Designing an antibody Fv against diphthamide biosynthesis protein 3

A tyrosine on one strand of diphthamide biosynthesis protein 3 meets both chains of the starting antibody, offering a ring for packing and a partner for hydrogen bonds. The site also includes acidic residues and a loop containing proline and cysteine. All structures here are predicted, and every binding outcome is computed from them rather than measured.

Target sequence: MGLSYYDEIELEDMEFDEAKQVFHYPCPCGDRFEITPAQLRDEEDIARCPSCTLIIRIIYDPLDLE

Starting design: VH: QVQLVQSGAEVKKPGASVKVSCKAFGYTFTNYPMHWVRQAPGQGLEWVGWILEAFDLARYAQKFQGRVTMTRDTSISTAYMELSRLRSDDTAVYYCARDMGPSMDGLSSWGQGTMVTVSS VL: DIQMTQSPSSVSASVGDRVTIACQASQYIRFFLNWYQQRPGKAPQLLIYKASNLQSGVPSRFSGSGSGTDFTLTINSLQPEDFATYYCQQTYNLPQTFGGGTKLEIK

Computed backbone of the complex, before any changes:
């Protein structure tokens, strides 16, 4: 059963925080959706907001993660 | 075809409240935030806040906290904005506008506007 | 809150001219910037989203560019129907905020 996600976002549209090693994207609730390079390499493609229940699916090429 | 139709003009005294409605046609109302944006006469645009149907989430600009409430009645595809303790500088046209989600940012459809006049 | 500063506040131009309008954010907003056109007596209409993407149905004479804090809207070969006020808007942080507007008047 697939997850019901709010939207799909290209990974290149996310902002990378080098210090925390996390990709961010603005969430409607005022916080940010988050996903890490490690999660993406592990084939997780759902970014979650820490402050609400919204999720987005990340469109990416696994090969770009090396 | 997406259409947002707002309630008619209101004249209010300071201290009163106003509730503006915005009825949506032509899309799945529950999936996207509805924003409220106001414009004082001769002035620019000011974001008031939004409501997201999922989980009854609403967010307001700091200056409206405590005076604004945004609600929705999904059975009639209608959003509401209520502003209380009105003062003369709340005189403005109030627009509802639809968000298409983060992938296609921006307010792609707007209501016709509702003039709210606050005078003593 | 992120403040959005538009310049100029007004501009007079002739049909056929190239016009540029600037928008500057008080802090980094990446590309989360939209442009709107508002004709007199009408609701605003979305022109450009995410700095440079043309909204469906908007003429190709409109274009947007920039990232970070400095953005421009360009109108090539100005037409009579472009006589309007233009607003930028950031969506990087809440509250979402608009620039003060640029009124484009035809000579």

Binder residues are marked VH or VL, while unmarked residues belong to the target, and numbering is sequential along each chain. Each design mutates the running best, initially the starting antibody, and replaces it only by scoring above it.

What does VH F55Y + VH P102G + VL N93S do? It scores far below the starting design. VH Pro102 in CDR-H3 originally rests against Tyr6, Asp7 and Tyr25, VL Asn93 in CDR-L3 hydrogen-bonds to Arg32, and VH Phe55 in CDR-H2 has no consistent partner. The mutant cannot be placed reliably on the target, so no single mutation can be blamed.

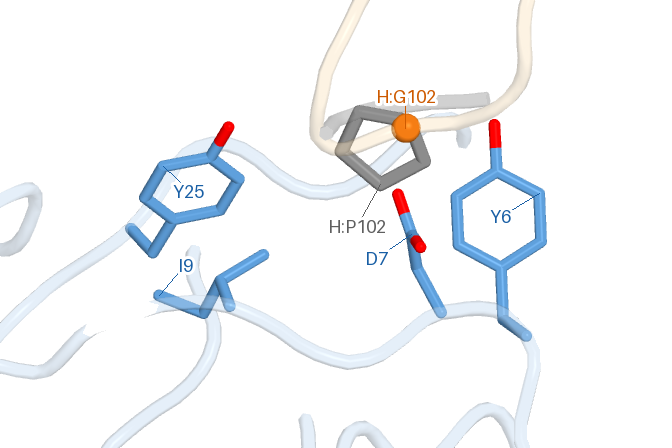
VH P102G is shown with the old side chain in gray, the new residue in orange, and target Tyr6, Asp7, Ile9 and Tyr25 in blue. Dashes in these pictures mark polar contacts in a single prediction; only those that persist from model to model count as bonds in the text.

How does VL N53R + VL Q55H fare in CDR-L2? Computed binding goes up, and both mutations are carried forward. VL Asn53 has no steady contact, whereas arginine forms a salt bridge with Asp13, joining the one from VL Lys50. A longer, positive side chain reaching this acid probably explains the gain, since VL position 55 makes no lasting contact either way, but the mutations are not tested separately.

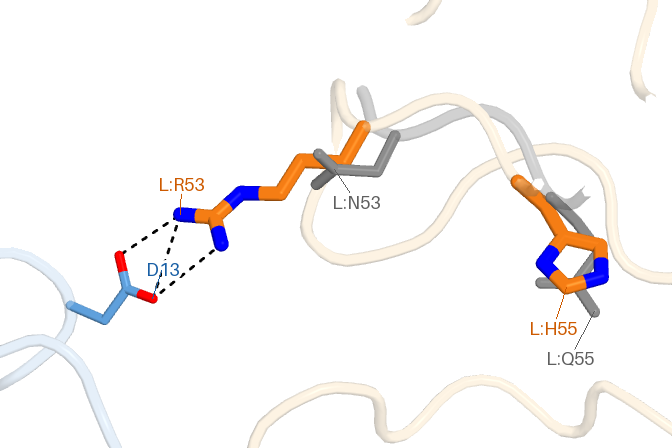
VL N53R + VL Q55H is shown with target Asp13.

What follows from VH W50L + VH F55Y + VH L57M in CDR-H2? The design is predicted to bind better and becomes the running best. VH Leu50 gives up tryptophan's hydrogen bond to the Pro28 backbone. VH Phe55, which by now touches Tyr6 and Leu54, keeps only Leu54 as tyrosine. VH position 57 shifts from Cys52 and Leu54 to Pro28 and Cys29. Flexible methionine may cover the surface that tryptophan vacates, though the credit belongs to the set.

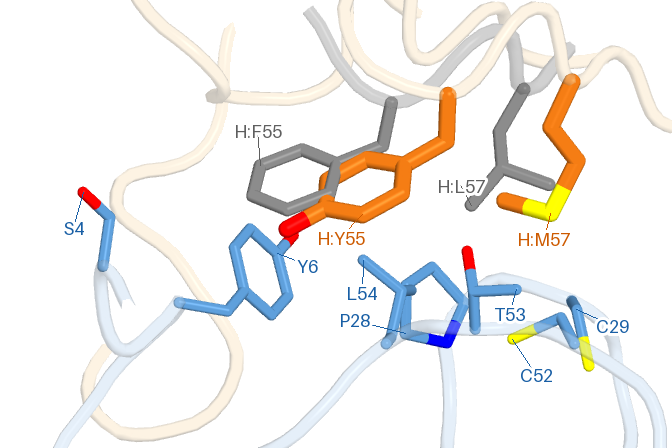
VH L57M + VH F55Y appears with target Tyr6, Pro28, Cys29, Cys52 and Leu54.

Where does VH L52F + VH P102V + VH S103Y rank? It scores below the running best. In CDR-H2, VH Phe52 keeps leucine's contact with Leu54 but loses Tyr6. In CDR-H3, VH Val102 loses Tyr6 and Tyr25, while VH Tyr103 trades serine's side-chain hydrogen bond to Asp7 for packing that extends to Pro28, Phe33, Leu54 and Ile56. The added hydrophobic contact apparently fails to repay those losses.

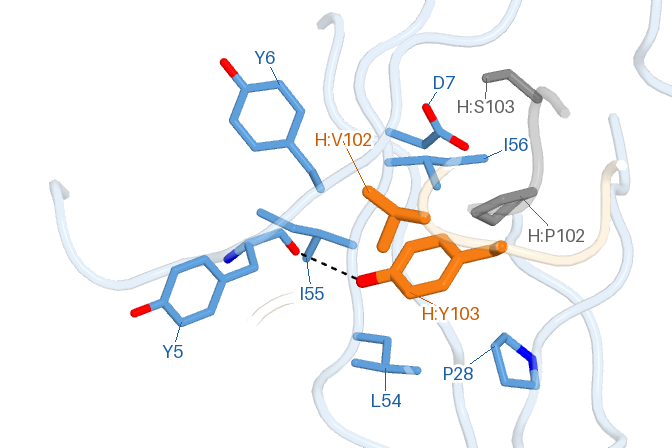
VH S103Y + VH P102V is shown near target Tyr6, Asp7, Pro28 and Leu54, with the old binder laid onto the new pose.

What about VH P33W in CDR-H1? It is predicted to be harmful. Proline only grazes Tyr6 and Pro28, while tryptophan lies against Pro28, Cys29 and Leu54. However, VH Leu52 loses Tyr6, VH Tyr55 loses Leu54, and VH Met57 loses Pro28, suggesting that the large ring competes with CDR-H2 for the same surface.

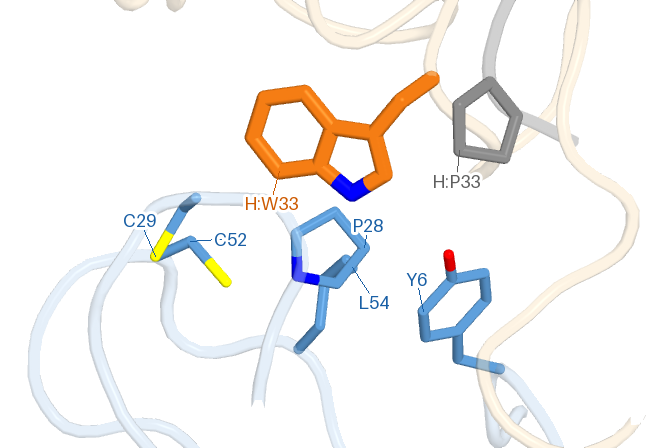
VH P33W is drawn with target Tyr6, Pro28, Cys29, Cys52 and Leu54.

How does the interface respond to VL K50Y in CDR-L2? Computed binding drops sharply. Lysine supplies a salt bridge to Asp13 and a hydrogen bond to Tyr25, and neutral tyrosine cannot replace the charge pairing. That is a plausible cause, although the mutant yields no dependable bound structure to inspect.

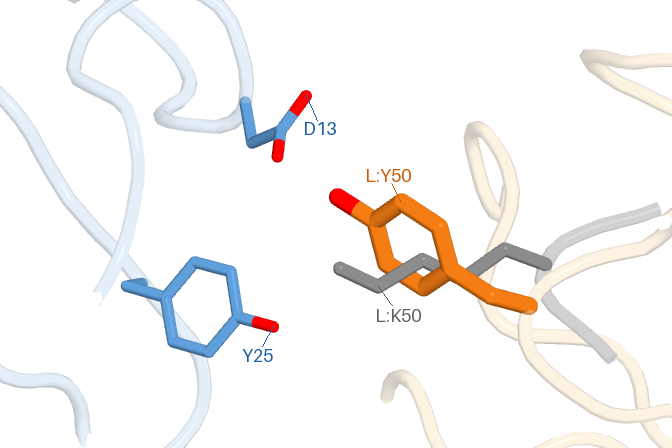
VL K50Y appears beside target Asp13 and Tyr25.

What does VH P102G do alone? This design is predicted to bind worse. Glycine merely brushes Tyr6 and Asp7, and both the packing and the backbone hydrogen bond with Tyr25 disappear. Proline's ring probably provides a contact surface while also holding CDR-H3 in shape, and glycine offers neither.

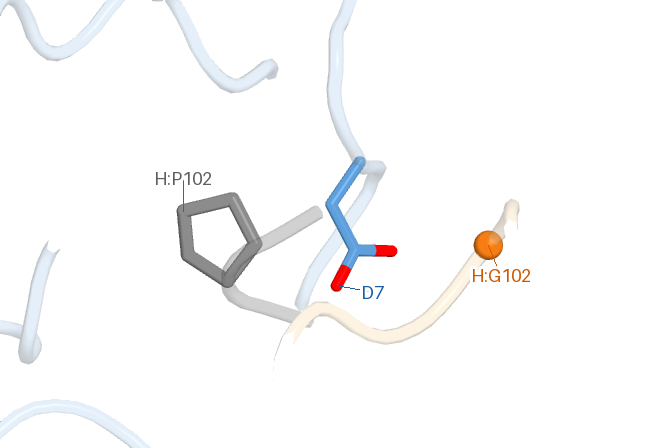
VH P102G is shown with target Asp7, the old binder laid onto the new pose.

How does VH P33Y compare with the running best? It scores far below it. Tyrosine turns proline's glancing contacts into packing against Tyr6, Pro28, Cys29 and Leu54, but CDR-H2 loses the same contacts as with tryptophan. Crowding again seems likely, though the contacts do not explain why tyrosine costs more.

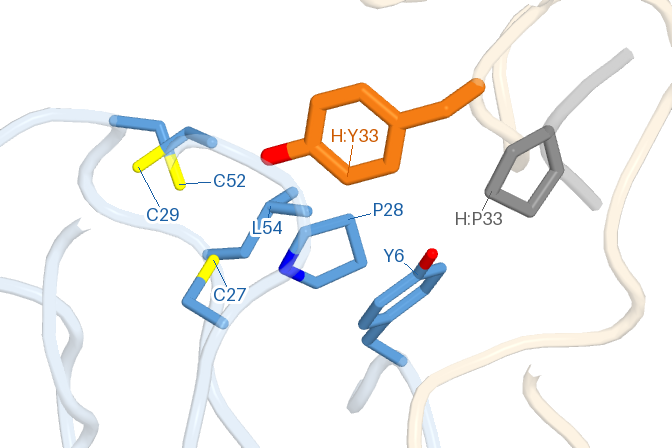
VH P33Y is drawn with target Tyr6, Pro28, Cys29 and Leu54.

What comes of VL T91S in CDR-L3? Computed binding goes down. Both residues only skim Pro26, and elsewhere VH Met57 loses Pro28. Threonine's extra methyl group may support the binder's own structure, but the local contacts give no clear explanation.

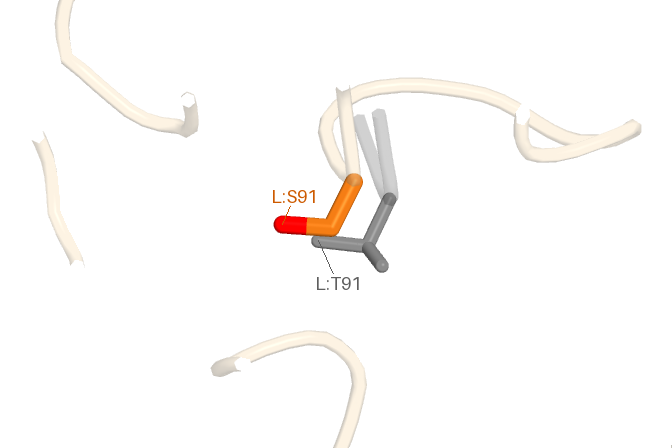
VL T91S is shown with no target residue close enough to draw.

What is the effect of VH Y55P + VL R53E + VL L94I? It is predicted to be very harmful. VH Pro55 loses tyrosine's contact with Leu54, and VL Glu53 removes a salt bridge to Asp13 while bringing negative charge toward an acidic patch. In CDR-L3, VL Ile94 touches Gly30 just as leucine does. The first two mutations are therefore the likelier causes, though neither is isolated.

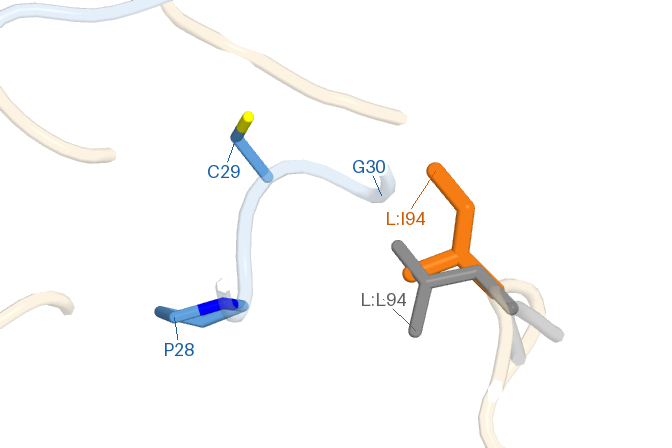
VL L94I appears with target Pro28, Cys29 and Gly30.

How does VH R59P + VH S103R turn out? The pair scores below the running best. VH Arg59 in CDR-H2 lies against Cys29 and hydrogen-bonds to its backbone, whereas proline hardly reaches that loop. VH Arg103 keeps the backbone hydrogen bond to Asp7 but loses serine's side-chain bond, and it forms no salt bridge despite its charge. Either loss could contribute.

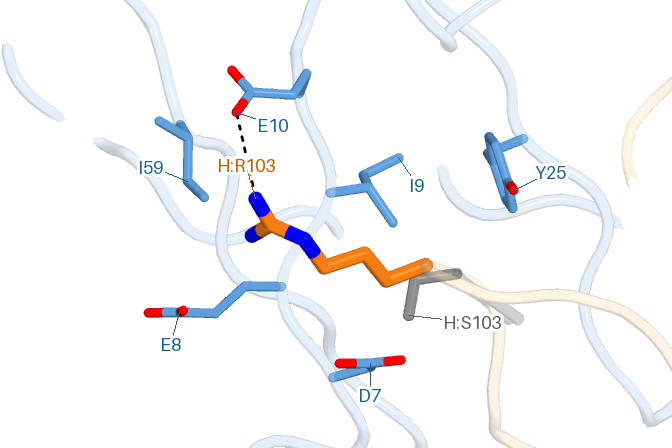
VH S103R is drawn with target Asp7, Glu8, Ile9, Glu10 and Tyr25.

What happens with VH P33A? It is predicted to be helpful and joins the running best. Proline grazes Tyr6 and Pro28, while alanine grazes only Tyr6, so new contacts do not explain the gain. Taken with tryptophan and tyrosine, the result suggests that a small residue here leaves neighbouring loops room to settle.

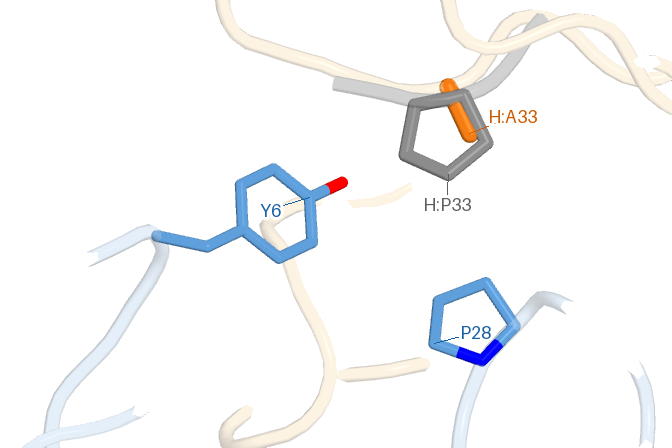
VH P33A appears beside target Tyr6 and Pro28.

Which way does VH S103V + VL T91G move computed binding? It goes down steeply. VH Val103 adds packing against Tyr6, Asp7, Ile9 and Tyr25 but lacks the hydroxyl that bonds to Asp7, and neighbouring VH Pro102 loses Tyr25 and Pro28. VL Gly91, like threonine, scarcely meets Pro26. Branched valine may displace CDR-H3 and glycine may loosen CDR-L3, but their effects cannot be separated.

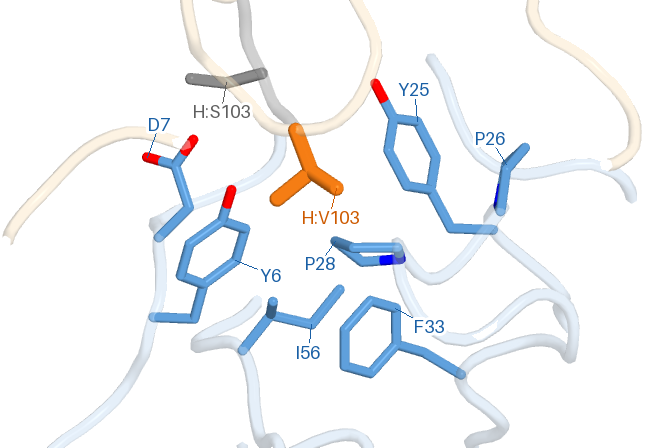
VH S103V is shown with target Tyr6, Asp7, Tyr25 and Pro28.

How does VH Y55F + VH R59I + VL F32Q perform? It is predicted to bind much worse. In the running best, VH Tyr55 touches Tyr6 and Leu54, VH Arg59 bonds to the Cys29 backbone, and VL Phe32 in CDR-L1 covers Tyr25 and Pro26. Isoleucine cannot make arginine's side-chain bond, and glutamine lacks an aromatic face. Both may matter, but the modelled complex is too uncertain to tell.

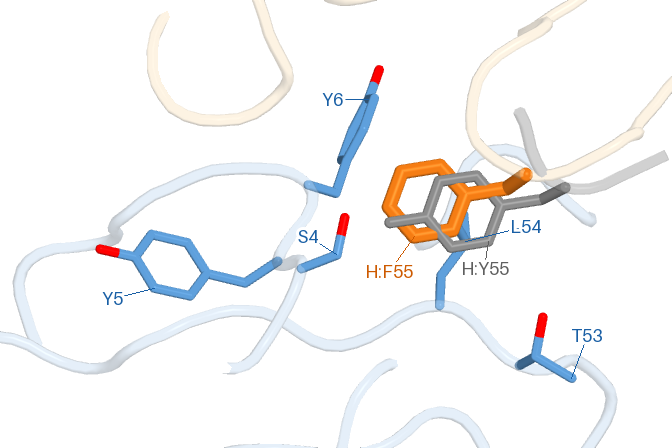
VH Y55F is drawn with target Tyr6, Thr53 and Leu54.

What does VH P102L bring? It scores below the running best. Leucine keeps Asp7 and reaches Leu54 and Ile56, but gives up proline's contacts with Tyr6, Tyr25 and Pro28. VH Leu52 and VH Tyr55 also lose Tyr6. Together with the glycine and valine designs, this suggests that proline's shape matters more than hydrophobicity alone.

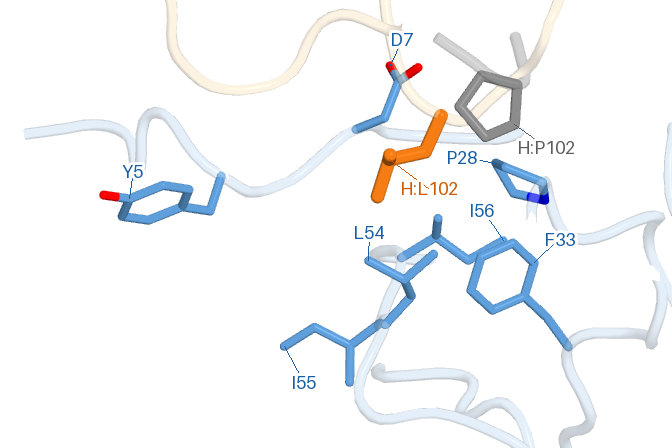
VH P102L appears with target Asp7, Pro28, Leu54 and Ile56.

The best design overall carries VH P33A + VH W50L + VH F55Y + VH L57M + VL N53R + VL Q55H. It scores far above the start and has a confidently predicted interface.

Final design: VH: QVQLVQSGAEVKKPGASVKVSCKAFGYTFTNYAMHWVRQAPGQGLEWVGLILEAYDMARYAQKFQGRVTMTRDTSISTAYMELSRLRSDDTAVYYCARDMGPSMDGLSSWGQGTMVTVSS VL: DIQMTQSPSSVSASVGDRVTIACQASQYIRFFLNWYQQRPGKAPQLLIYKASRLHSGVPSRFSGSGSGTDFTLTINSLQPEDFATYYCQQTYNLPQTFGGGTKLEIK

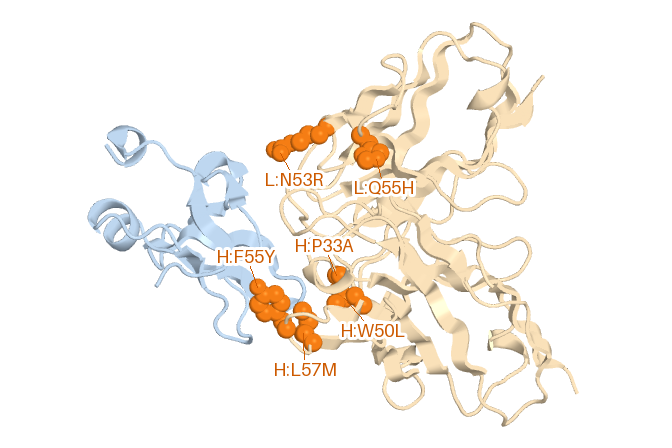
The whole final complex shows the target in pale blue, the binder in pale orange, and side chains that differ from the start as orange spheres.

Against this target, the predictions favor positive side chains around the acidic helix: VL Lys50 and VL Arg53 pair with Asp13, while VL Arg30 bonds to the backbone of Glu12, Asp13 and Met14. In CDR-H3 they favor rigid VH Pro102 against Tyr6 and Tyr25, followed by the small hydroxyl side chain of VH Ser103 at Asp7. The best design also retains aromatic VL Phe32 over Tyr25 and Pro26, and hydrogen bonds from VL Tyr92 and VL Asn93 to the Glu15 and Arg32 patch.

In CDR-H2, the favored arrangement has hydrophobic VH Leu52 and aromatic VH Tyr55 on Tyr6 and Leu54, flexible VH Met57 on Pro28 and Cys29, and VH Arg59 bonding to the Cys29 backbone, with a small alanine nearby at VH position 33. The predictions discourage aromatic bulk at that position, replacing VH Pro102, trimming VL Thr91, removing positive charge near Asp13, and adding packing at the expense of existing contacts.